Designing a minibinder against PilZ

A proline on an exposed strand marks this site on the pilus assembly protein PilZ from Myxococcia, beginning a short hydrophobic stretch with charged residues nearby.

Target sequence: MGDRRDSPRIPLALLVRYPEVGGSFEERGGDVGLGGVYFEERFEPQGAGVELRFKLPTLQEEVRCLGEILRVSDEGEGVFGVHARFEELPSETERALARFIDDNELSRS

Starting binder: HLTAEERFEIAVEMNEFMYKKSKQLFERLRRQGASEEEIRRKMEEFNELHREALKAGDYGMGDRFPEYVESGRAEEALEILRRKLQ

The 86-residue binder meets the site mainly through two helices. Nothing here is measured: structures and outcomes alike are computed. Mutations are always in the binder, and each trial is compared with the baseline, the best design so far.

1. Binder F8, on helix 1, rests against target A13, L14, L15 and F54, while binder E36 grazes target R108. What does F8L/E36L do? It scores below the baseline, with no reliable binding arrangement. Leucine may be too small to replace the ring, though the mutations are not tested separately.

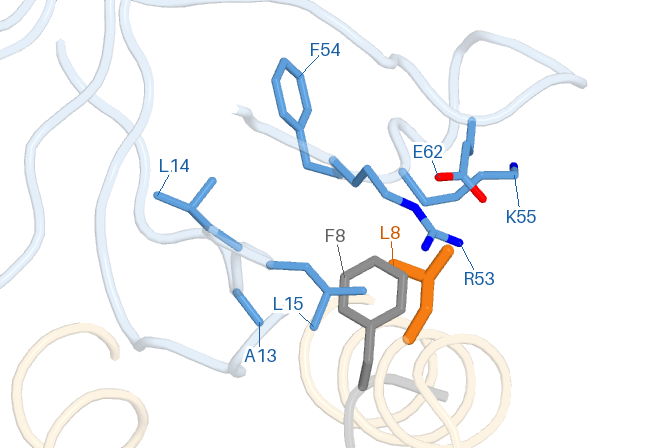
F8L, with the old side chain gray, the new one orange, and target residues including A13, L15 and F54 blue. Dashes in these pictures mark polar contacts in a single prediction; the text counts only contacts that most of the models share.

2. What about F8Q/E16D, which makes that ring an amide and shortens a glutamate paired with target K55? The predicted effect is negative, and the binder's placement is uncertain. Glutamine probably suits the hydrophobic patch poorly, and aspartate may not reach the lysine.

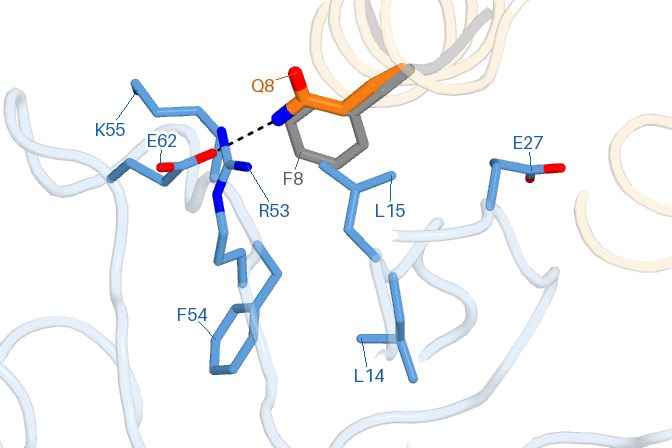
F8Q near target L14, L15 and F54.

3. Binder R7 lies against target E27, and binder E37, on helix 2, has no lasting contact. How does R7A/E37R fare? It is predicted to boost binding and becomes the baseline. The alanine still touches target E27 and the new arginine finds no steady partner, so the contacts leave the gain unexplained.

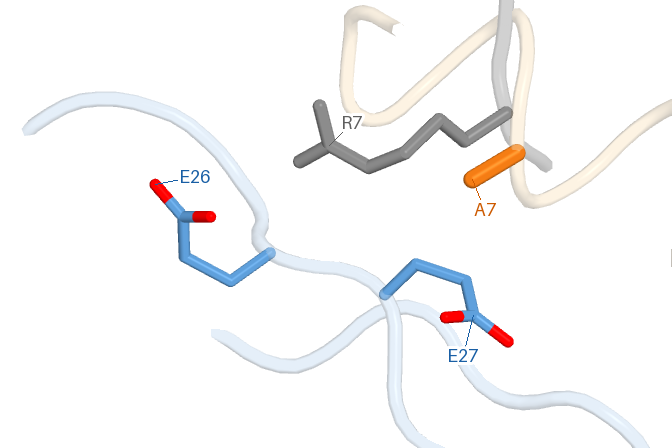
R7A beside target E26 and E27.

4. On helix 1, N15 only brushes target P11 to A13, and F26 leans on target L106 and S107. What follows from N15Q/F26R? The predicted effect is positive, and both are kept. Q15 meets target L12 and hydrogen-bonds to the A13 backbone, R26 bonds to the backbone of target D103, and binder E44 picks up target L106. Glutamine's extra reach plausibly helps, but either mutation could be responsible.

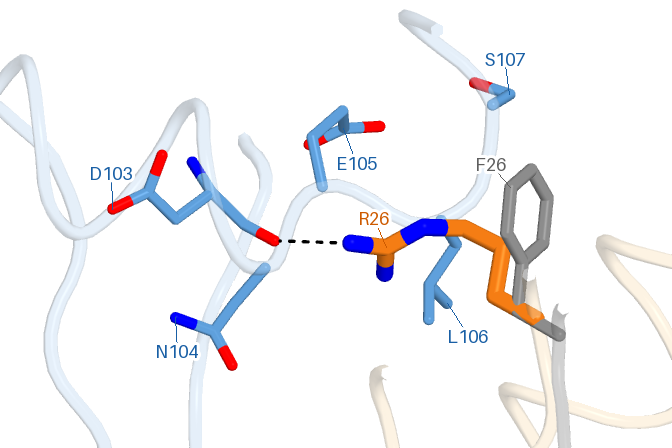
F26R near target D103, L106 and S107.

5. Binder F8 now also touches target E27 and K55, while binder E36 skims target S107. Where does F8E/E36Y land? Far below the baseline, without a dependable model of the complex. Burying a charge against hydrophobic residues is the likely cost.

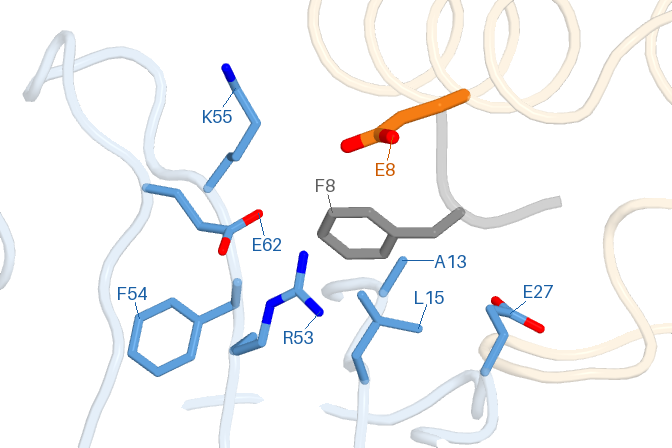
F8E laid onto the earlier design's pose, near target A13, L15 and F54.

6. What if F8Y/R26P adds a hydroxyl to the ring and replaces the arginine bonded to target D103? This is predicted to diminish binding. Y8 keeps the hydrophobic contacts and hydrogen-bonds to target E62 and the K55 backbone, but P26 has no steady partner, and binder Y19 leaves target I10 and P11. Proline may distort helix 1, so tyrosine cannot be judged alone.

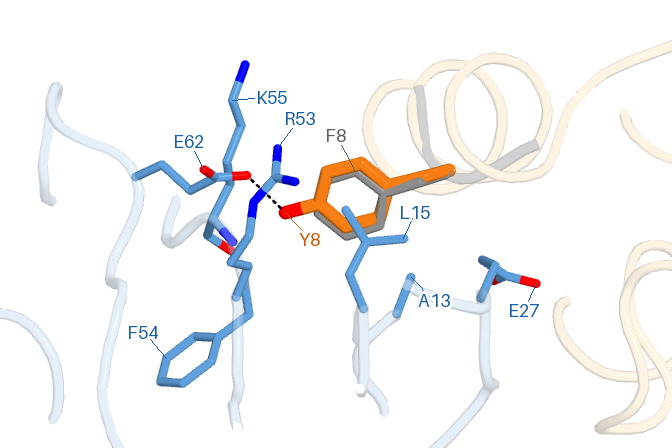
F8Y among target L15, F54, K55 and E62.

7. Binder E5 forms a salt bridge with target R53. What happens when E5I/R26M replaces both it and the arginine at target D103? The design scores about level with the baseline, which stays. I5 touches target L15, and M26 lies along target D103 to E105, so new packing may offset the lost polar bonds.

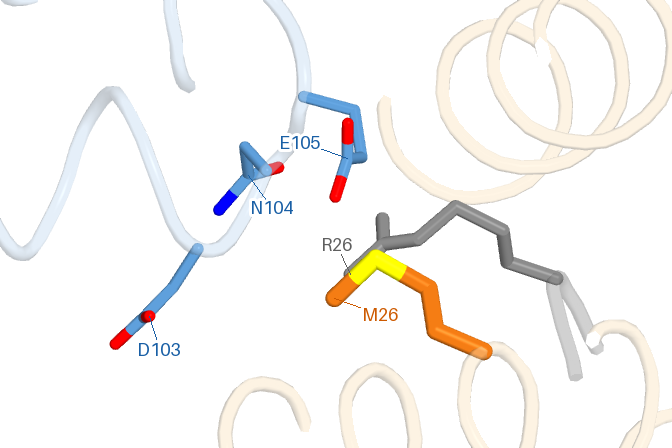
R26M beside target D103, N104 and E105.

8. On helix 2, E36 hardly reaches target S107, and E44 rests on target L106. How does E36K/E44P compare? It scores below the baseline. Neither new residue holds a contact, and binder R51 loses its bond to the backbone of target R9, perhaps because proline, lacking an amide hydrogen, disturbs the helix.

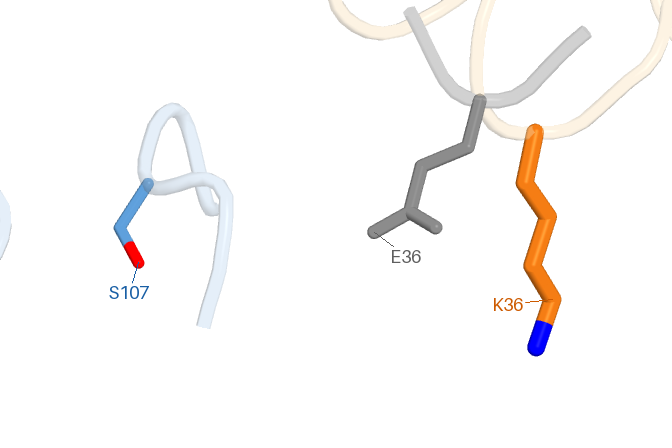
E36K near target S107.

9. What comes of F8M/N47R, changing the ring on the hydrophobic patch and an asparagine against target P11? The predicted effect is strongly negative. M8 retains part of the patch but misses target F54 and K55. R47 keeps target P11 and bonds to the N104 backbone, while contacts with target I10 and L106 disappear elsewhere. A flexible chain may replace the ring poorly, or the bulky arginine may unsettle its neighbours.

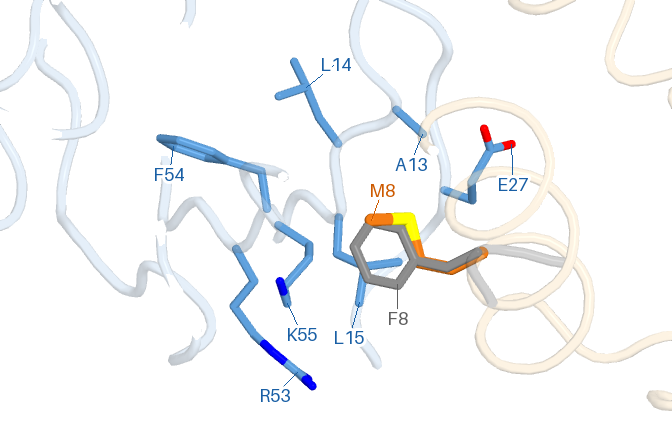
F8M among target A13, L15, E27 and F54.

10. Binder V12 touches target K55, and binder H50 touches target P11. Does V12N/H50Y matter? It is predicted to diminish binding. Both positions keep their partners, but binder Q15 loses its backbone bond and F8 slips from target E27 and K55, suggesting an indirect cost.

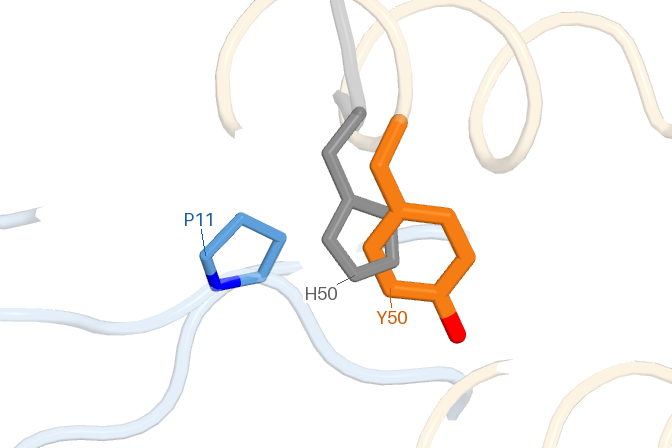
H50Y beside target P11.

11. M14, on helix 1, has no regular partner, while R40, on helix 2, hydrogen-bonds to target S107. What does M14G/R40L bring? It scores above the baseline and replaces it. G14 stays out of contact, L40 takes over target L106 from binder E44, and binder R51 gains packing against target D31. The meeting of two leucines is a plausible cause, though it is not isolated.

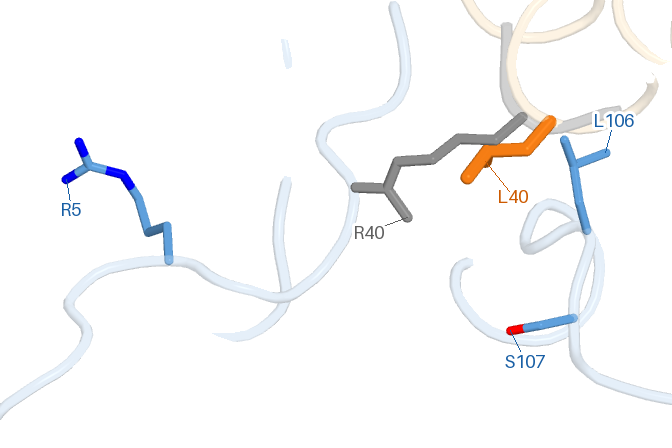
R40L near target L106 and S107.

12. Binder K55 pairs with target E40, and binder G57 sits in a loop without steady contact. What is the effect of K55R/G57K? It is predicted to diminish binding sharply. R55 keeps the salt bridge and K57 adds one to target E27, so the contacts do not explain this. Perhaps the loop needs glycine's backbone freedom.

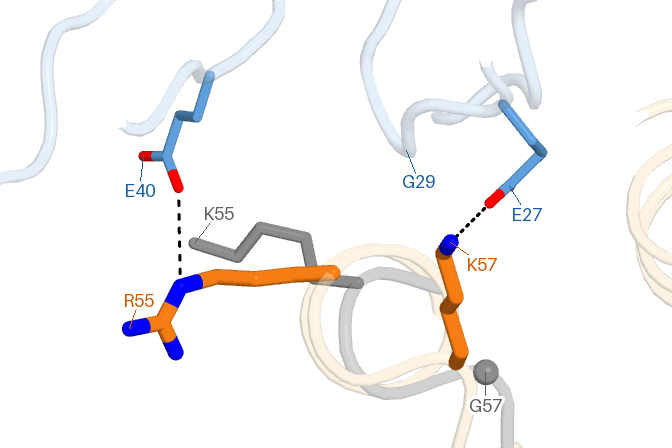
K55R/G57K near target E27, G29 and E40.

13. Binder L54, on helix 2, covers target P11, L12, A13 and G29. How does F8E/L54V do, altering both it and the ring at the hydrophobic patch? It scores far below the baseline, and no trustworthy placement emerges. Glutamate is again a likely mismatch, and valine may be too short.

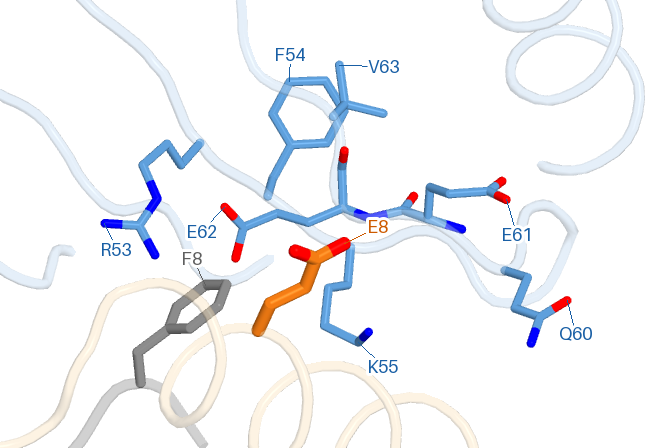
F8E laid onto the earlier design's pose, near target R53, F54 and E62.

14. Binder Q15 bonds to the backbone of target A13, while binder E16 now only grazes target P57. What about Q15A/E16A? The predicted effect is strongly negative, leaving the docking uncertain. Losing the glutamine's bond seems the likelier cause, although the glutamate's charge may also count.

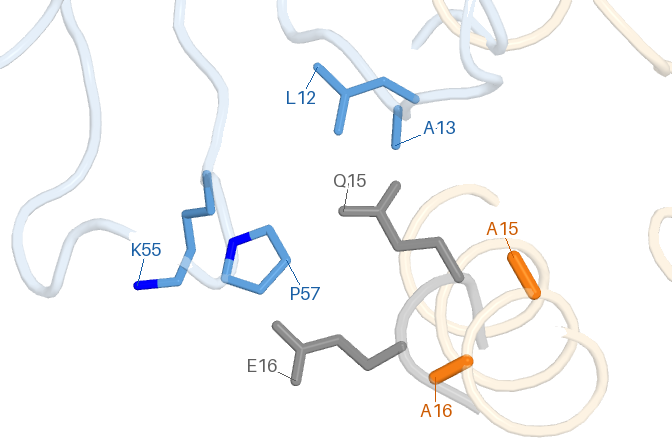
Q15A/E16A laid onto the earlier design's pose, near target L12, A13 and P57.

15. Binder R51 bonds to the backbone of target R9, lies on P11 and forms a salt bridge with D31, whereas binder R26 now just brushes target D103. Where does R26N/R51I stand? It scores far below the baseline. Neither replacement keeps a contact, and the binder shifts, letting go of target L106 and G29. Isoleucine's inability to replace those polar bonds probably matters most.

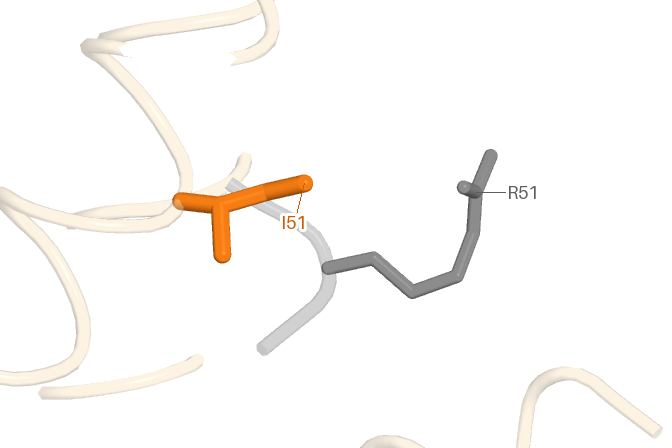
R51I, with the old binder laid onto the new pose and no target residue near enough to draw.

16. What if E5Y/F8A puts a ring in place of target R53's salt-bridge partner and trims the ring on the hydrophobic patch? Binding is predicted to diminish greatly, with no convincing arrangement of the complex. Alanine presumably leaves a gap that tyrosine, a helical turn away, cannot fill.

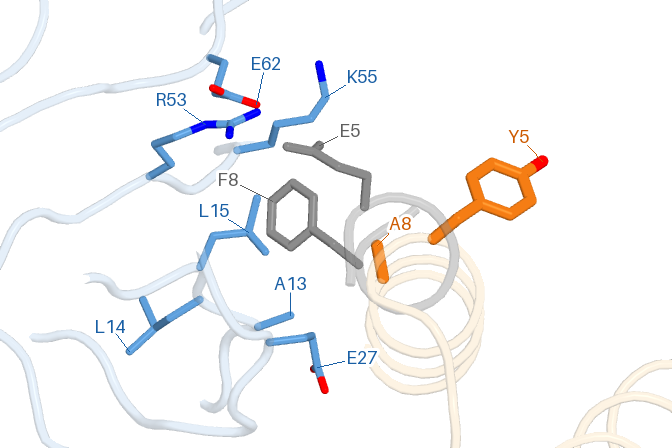
E5Y/F8A laid onto the earlier design's pose, near target A13, L15 and R53.

17. Binder L40 rests on target L106, and binder L54 spans target P11 to A13 and G29. How does L40Q/L54I turn out? Its predicted effect is strongly negative. Q40 bonds to the backbone of target L106 and touches S107, while I54 misses target A13. Both mutations may loosen hydrophobic packing, one through polarity and the other through shape.

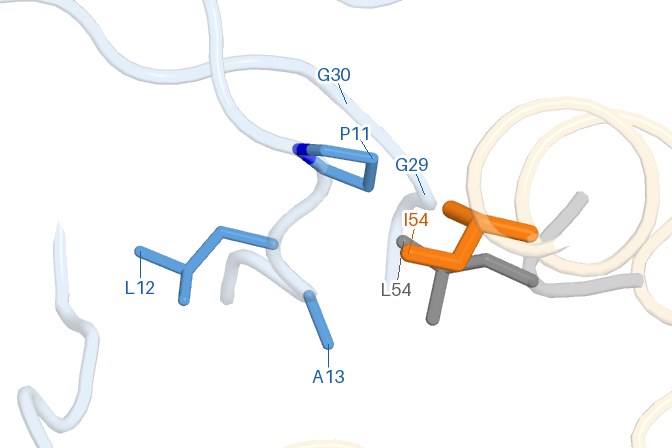
L54I among target P11, L12, A13 and G29.

18. What does R26L/L40A do, given the arginine's light touch on target D103 and the leucine's hold on target L106? It scores far below the baseline. Neither new side chain engages the target steadily, which fits a need for leucine at binder position 40 without proving it.

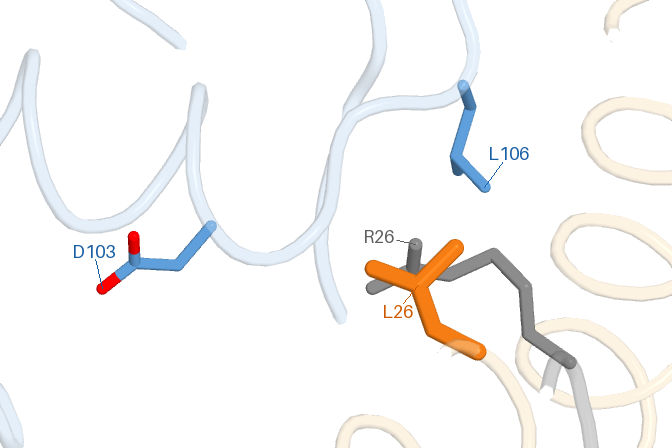
R26L near target D103 and L106.

The best design comes from trial 11 and carries R7A/M14G/N15Q/F26R/E37R/R40L. It scores far above the start, and its interface is predicted with confidence.

Final binder: HLTAEEAFEIAVEGQEFMYKKSKQLRERLRRQGASEREILRKMEEFNELHREALKAGDYGMGDRFPEYVESGRAEEALEILRRKLQ

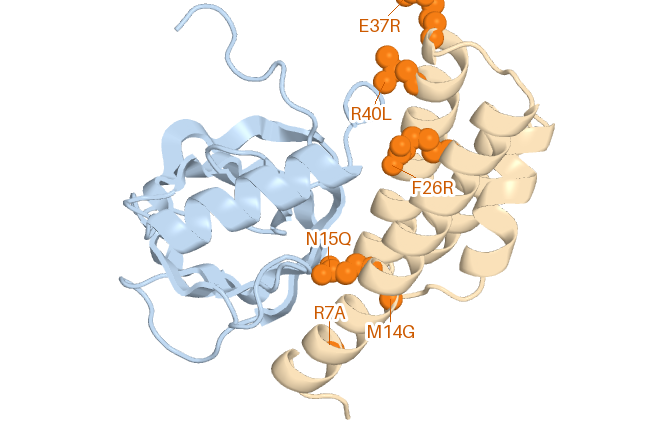
The final complex, with the target pale blue, the binder pale orange and side chains that differ from the start as orange spheres.

What, then, does this target want? On binder helix 1, the predictions favor phenylalanine at 8 over the hydrophobic patch and glutamine at 15 reaching the strand backbone, with Y19 alongside target I10 and P11. On helix 2, they favor arginine at 51 for target R9 and D31, leucine at 54 over target P11 to A13, and leucine at 40 against target L106. Binder positions 5 and 26 appear more tolerant.

Since the mutations come in pairs, each preference is an inference. The predictions argue against small or non-aromatic replacements at binder position 8, prolines within the helices, shortening Q15 or R51, reshaping L54, and possibly replacing the loop glycine at 57.